Minibinder variants against a Brevundimonas PqqD family protein

The target was a PqqD family protein from Brevundimonas.

Target sequence: MGHQRFQDEDQIVAARGLLTTRVDGEVMAMSIDRGACYGLDPIGSRIWELLETPITVGDLVARLTREYEVDAAVCRTDVCALLSSMESEGMILRV

Starting binder sequence: SNDRYKIRKLMKAQVKDPEEFKELLKESGPGVDWDDPEQVEEHALKILVINAKAYIKFREHGLEITEKILLELIRIGEEEEAEKLVEAIINQ

Backbone model:
């Protein structure tokens, strides 16, 4: 219980203040303050789009599982790993 | 599960010293008014497009953008020379 970083009811959104662009359907971002550039592959970019408005982790996983016909447990593991990285970089906020 | 379902790790290229990043960003945009947020954003987005194209190309070749490469792409600050650097690295 206390080892999971994200619960299904957690509501998250993309943080403000990142400069972003899309090249060939893929999202790239820059943080001038952190001196960093970030890149997302096509599915990561879809996740970023869904995070442009607040969404629960559970709803995010459900959307992706339907869109990509993937096992929900596998999808949740992968999504939460990406969300953890994004949170550590300040790219997403809990709301 | 299709061969199209894959979530790769967040690609990240970061400098240890954010002030060095900011200084290079300023140097690559000598005509930019750094008190005008719109001009700063326009320049930073130009640099981000260069970096994005490099990232996509590197990923296609199984390569990552290192701190050295990130700093050099920013220092170059324009697409043609940045493409030459990317091609040189890929062809090593």
């Amino acid at each position: 219980m206390g080892h999971q970083r994200f619960q299904d009811e957690d509501q998250i959104v993309a943080a403000r203040g990142l400069l972003t662009t899309r090249v060939d359907g893929e999202v790239m971002a820059m943080s001038i303050d952190r001196g960093a550039c970030y890149g997302l592959d096509p599915i990561g970019s879809r996740i970023w789009e869904l995070l442009e408005t607040p969404i629960t982790v559970g709803d995010l996983v459900a959307r992706l599982t339907r869109e990509y016909e993937v096992d929900a447990a596998v999808c949740r593991t992968d999504v939460c790993a990406l969300l953890s990285s994004m949170e550590s970089e300040g790219m997403i906020l809990r709301v | 599960s299709n061969d199209r379902y894959k979530i790769r790790k967040l690609m990240k290229a970061q400098v240890k010293d954010p002030e060095e990043f900011k200084e290079l960003l300023k140097e690559s945009g000598p005509g930019v008014d750094w008190d005008d947020p719109e001009q700063v954003e326009e320049h930073a987005l130009k640099i981000l497009v260069i970096n994005a194209k490099a990232y996509i190309k590197f990923r296609e070749h199984g390569l990552e953008i290192t701190e050295k490469i990130l700093l050099e792409l920013i220092r170059i600050g324009e697409e043609e020379e940045a493409e030459k650097l990317v091609e040189a690295i890929i062809n090593q």

Every structure and binding outcome here came from computed models of the complex, and none was measured.

If I had to sum up the prediction for the binder edit I7->K in a word, it'd be worse. The loop residue I7 had nestled against target I43, D78, V79 and L82, while lysine reached only D78. The likely cost was putting a charged side chain in a mostly hydrophobic patch, and binder R8 also lost its backbone hydrogen bond to target D41. The starting design stayed as the reference, meaning the best design so far and the base for the next edit.

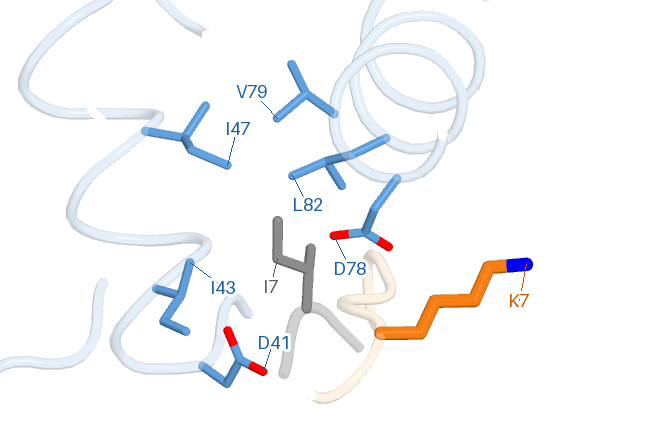
Binder I7->K near target I43, D78, V79 and L82, with the old side chain gray, the new one orange and target residues blue. Only one of the repeated predictions is pictured each time, with dashes for its possible hydrogen bonds; the text counts only contacts that most of the models share.

The L10->V variant was predicted to associate with the target less readily than the reference. In the same binder loop, leucine had touched target Y38, L40, S85 and M91. Valine traded S85 for M86 and kept the others, so the contacts alone explained little. Perhaps its shorter, beta-branched side chain filled the site less well.

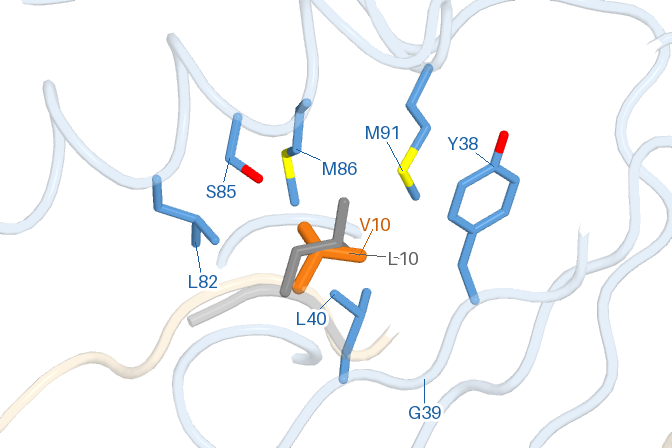
Binder L10->V among target Y38, L40, S85, M86 and M91.

Here Y55->F raised predicted binding. Tyrosine, on the binder's second helix, had only grazed target E26, M28, G39, L40 and D41, whereas phenylalanine settled against target M28, C37 and Y38. Burying a hydroxyl without a good partner is costly, so removing it may have let the ring sit closer to these strand residues. This variant became the reference, and F55 was carried forward.

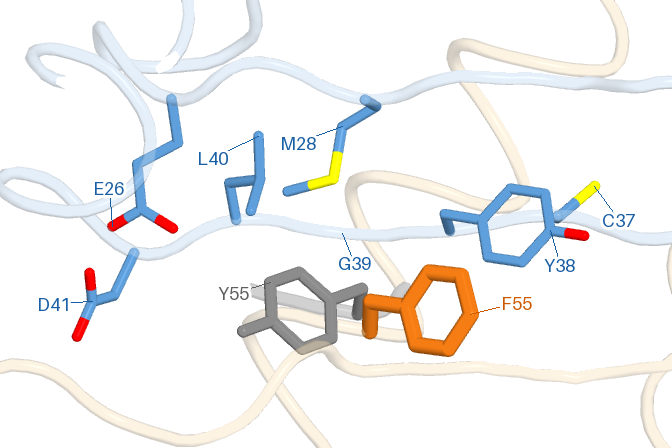
Binder Y55->F beside target M28, C37, Y38 and G39.

The Y5->F variant, set against the new reference, was modelled as a roughly equivalent binder. The loop tyrosine had rested on target I43, Y68 and V70 and hydrogen-bonded to D78. Phenylalanine gave up that bond, kept the packing and added target C75. Either the hydroxyl mattered little or the extra packing made up for it. The reference kept Y5.

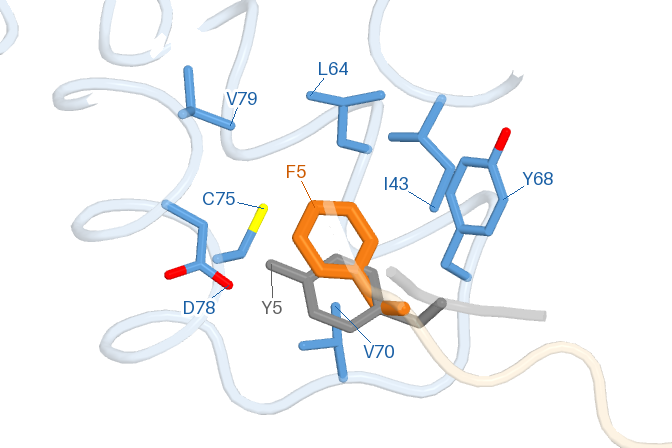
Binder Y5->F near target I43, Y68, V70, C75 and D78.

With L10->K in place, the binder was expected to bind far worse. Lysine kept leucine's contacts with target L40, S85 and M91, and even added a hydrogen bond to S85 and a salt bridge to E89, but it lost Y38. Those polar gains probably could not pay for bringing a charge into a largely nonpolar site. Together with the valine result, this suggested that both the shape and the hydrophobicity of leucine counted, and L10 stayed.

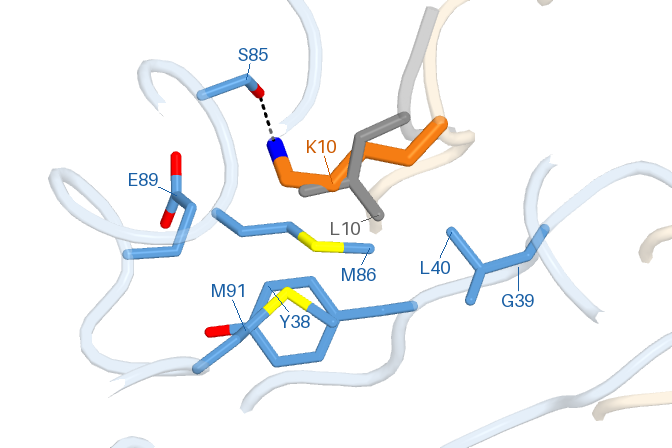
Binder L10->K with target Y38, L40, S85, E89 and M91.

In a word, the computed effect of R8->I was neutral. Arginine, in the binder loop, had lain against target D41 and made a backbone hydrogen bond to it. Isoleucine instead engaged target I43, I47, D78 and L82, while binder I7 lost touch with L82. I read this as an even trade, with neighboring isoleucines sharing much the same patch. The edit was not kept.

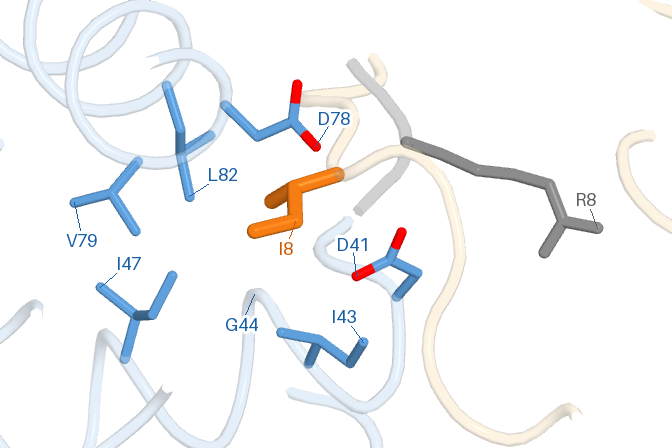
Binder R8->I near target D41, I43, I47, D78 and L82.

The F21->L variant associated less readily than the reference, according to the prediction. From the binder's first helix, phenylalanine had covered target M30, I32 and G35, and leucine no longer reached M30. Binder I47 also came off target M30, binder N51 off target C37, and binder I56 off target M28. The cost may have come from this wider loosening more than from the missing ring itself. F21 remained.

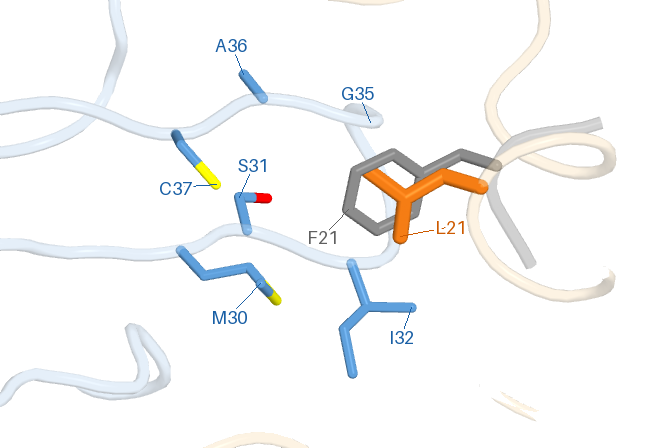
Binder F21->L facing target M30, I32, G35 and C37.

The N2->I edit kept predicted binding about steady. Asparagine, near the binder's N-terminus, had only brushed target Y68, and isoleucine found no lasting contact at all. A hydrophobic side chain presumably had little to offer with no surface to bury against, and the reference was unchanged.

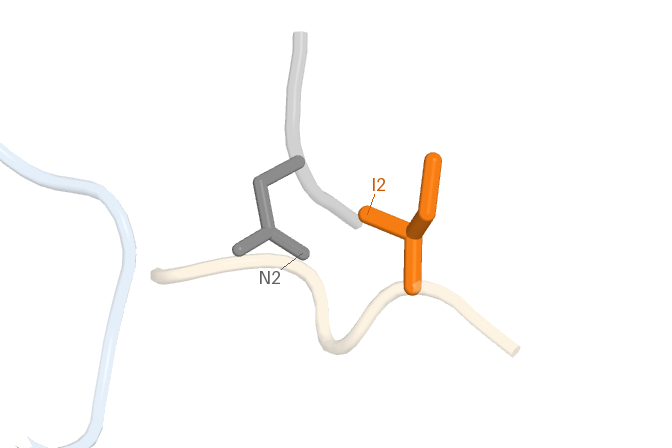
Binder N2->I, with the old binder laid onto the new pose and no target residue close enough to draw.

Set against the reference, the A52->N variant was a weaker binder in the models. Alanine, on the second helix, had sat against target V23 and M28. Asparagine kept both, reached target T21 and hydrogen-bonded to the backbone of E26. However, binder I47, N51 and F55 lost their contacts with target M30, C37 and Y38, respectively. The larger polar side chain may have propped the helix away from the target strands, and the edit was dropped.

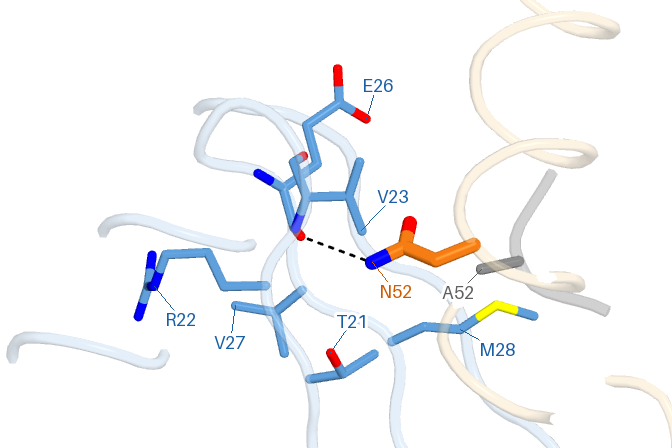
Binder A52->N beside target T21, V23, E26 and M28.

With A88->E in place, the binder was predicted to hold the target about as well as before. Neither side chain made steady target contact from this spot on the fourth helix. Elsewhere, binder Y5 gained packing against target D78 and binder R8 formed a salt bridge with target D41, but these distant changes brought no clear benefit. A88 was retained.

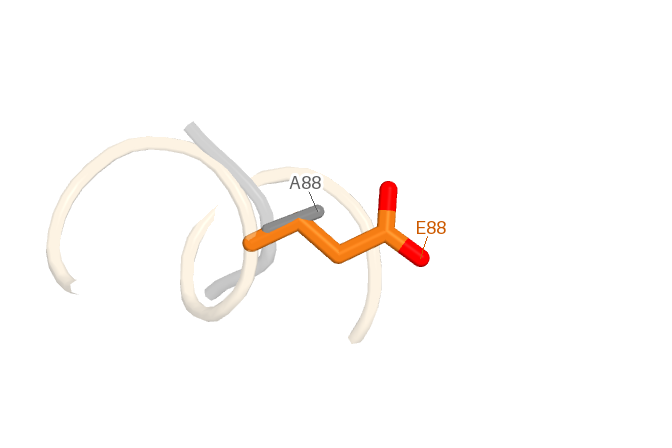
Binder A88->E, with no target residue near enough to be shown.

My one-word summary of the prediction for M11->F would be neutral. Both residues lay against target G39 and made the same backbone-to-backbone hydrogen bond with it. This position in the binder's strand seemed to work mainly through its main chain, which would explain why another large nonpolar side chain was tolerated. The reference kept methionine.

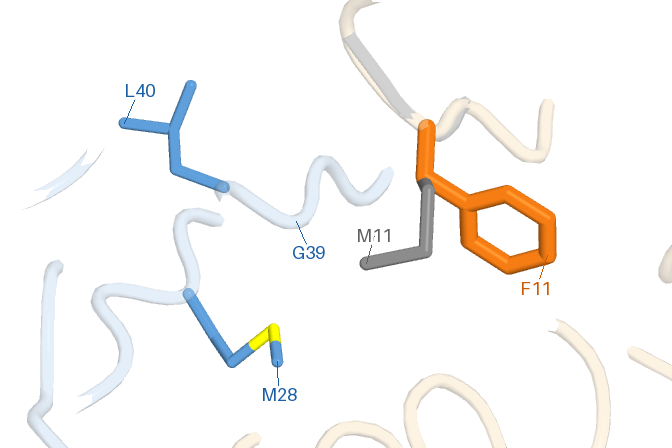
Binder M11->F alongside target M28, G39 and L40.

The E41->L variant was computed to associate far less readily than the reference. Glutamate, on the second helix, had touched target L19, and leucine extended that to T20 and T21. But the whole pose shifted. Although binder V40, A44 and L45 picked up contacts, binder F21 and I47 left target M30, and the salt bridge from binder K22 to target D33 broke. Leucine may have favored local packing at the expense of the overall fit, and E41 stayed.

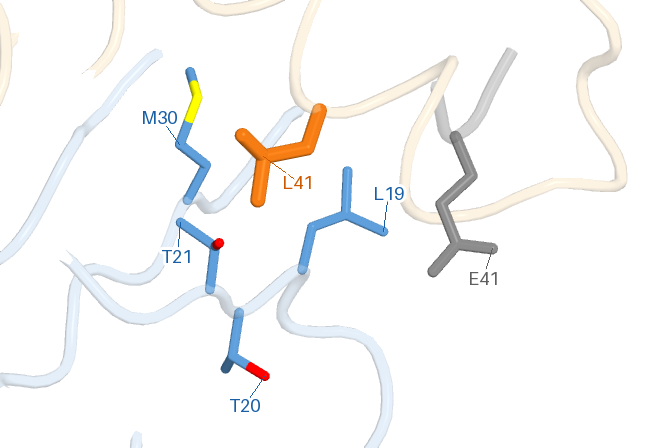
Binder E41->L near target L19, T20, T21 and M30, with the old binder laid onto the new pose.

Here N51->F left modelled binding roughly where it was. Asparagine, also on the second helix, had contacted target C37, and phenylalanine reached both C37 and Y38. Binder F55 lost those very partners, and binder L48 lost target L19. The new ring apparently took over a surface that was already covered, and it was not carried forward.

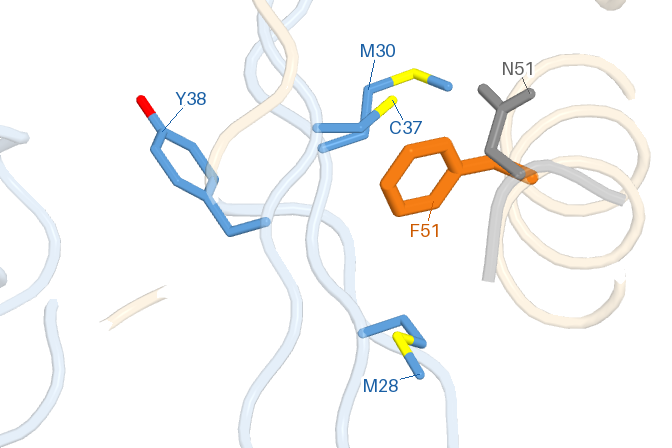
Binder N51->F near target M28, M30, C37 and Y38.

Compared with the reference, the K12->Q variant was a weaker predicted binder. Lysine, in the binder's strand, had lain along target Y38 and E89 and formed a salt bridge with E89. Glutamine kept both contacts but offered only a hydrogen bond in place of the ion pair. That pointed to the positive charge as the useful feature, and packing gained elsewhere did not make up the difference. K12 was kept.

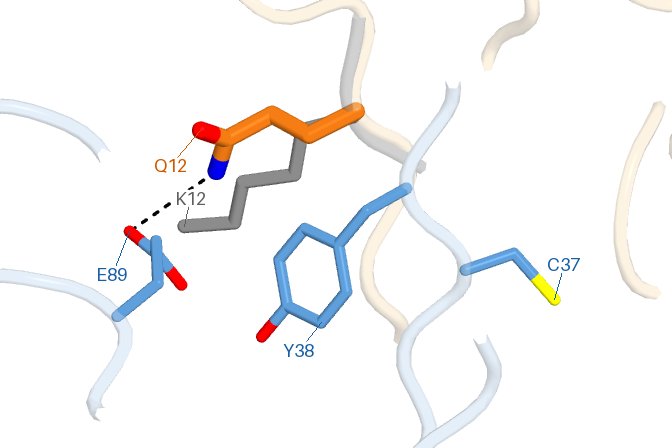
Binder K12->Q next to target C37, Y38 and E89.

With A52->G in place, the binder was expected to bind the target better. Glycine only skimmed target V23 and M28, where alanine had packed, but binder L48 gained target C37 while losing L19, and binder F55 gained target G39. Binder R8 also formed a salt bridge with target D41. Glycine usually costs helix stability, yet losing the methyl group may have let this helix seat more closely, which also fit the poorer result with the bulkier asparagine. This variant became the reference, carrying both G52 and F55.

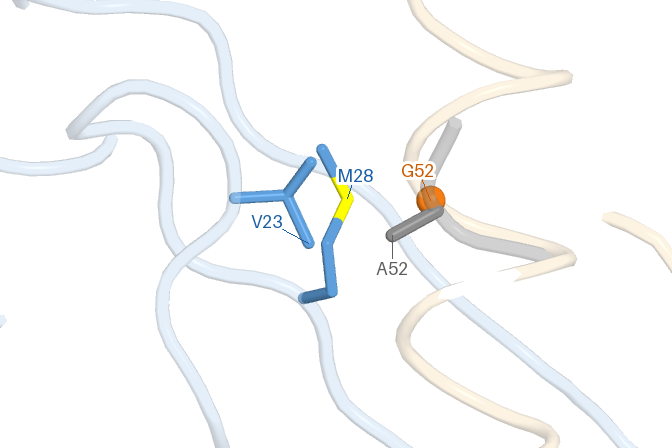
Binder A52->G opposite target V23 and M28.

Summed up in a word, F21->N was neutral in the prediction. Phenylalanine had been touching target M30, I32, G35 and C37. Asparagine kept G35 and hydrogen-bonded to the backbone of I32, while binder P18, K22 and L48 lost some packing. The contacts did not fully explain why this was tolerated when leucine was not. The hydrogen bond may have compensated, or the G52 background may have mattered. The edit was not adopted.

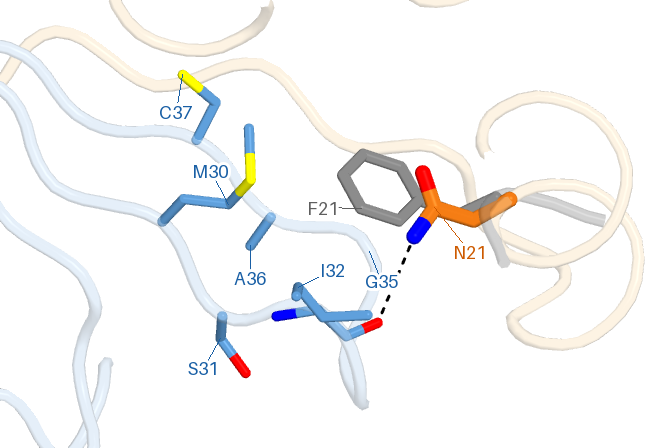
Binder F21->N facing target M30, I32, G35 and C37.

The best design overall combined Y55->F and A52->G, and it was predicted to bind far better than the start, with a confidently modelled interface.

Final binder sequence: SNDRYKIRKLMKAQVKDPEEFKELLKESGPGVDWDDPEQVEEHALKILVINGKAFIKFREHGLEITEKILLELIRIGEEEEAEKLVEAIINQ

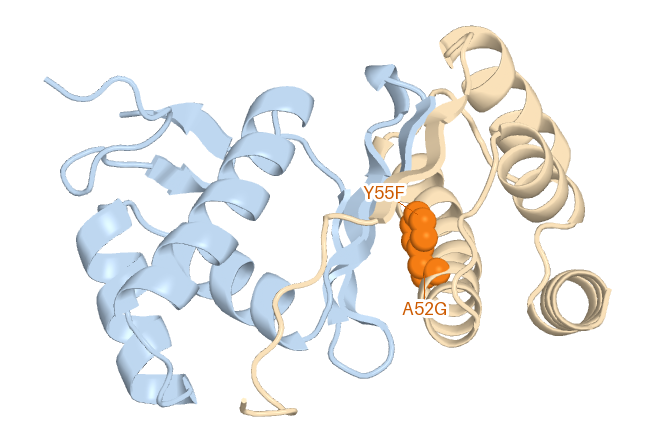
The whole final complex, with the target pale blue, the binder pale orange and the edited positions 52 and 55 as orange spheres.

For this target, the predictions favored hydrophobic anchors in the binder's N-terminal loop: isoleucine at 7 against target I43, V79 and L82, and leucine at 10 against target Y38, L40 and M91. Either tyrosine or phenylalanine served at binder position 5. Binder residues 11, 13 and 15 paired through their backbones with target G39, C37 and G35, and a positive side chain was preferred at binder position 12, opposite target E89.

Along the binder's second helix, the models favored glycine at 52 facing target V23 and M28, and phenylalanine over tyrosine at 55 against target C37, Y38 and G39. Binder L48 spread across the target strands and binder R59 paired with target E26, though neither was varied. Binder position 21 followed no simple rule, with phenylalanine preferred to leucine and about matched by asparagine in a later background.

The predictions argued against lysine at either loop anchor, valine at 10, loss of the charge at 12, a larger polar residue at 52 and leucine in place of E41. Several of those edits made new local contacts and still lowered predicted binding, so an added contact was best judged by what happened to the rest of the interface.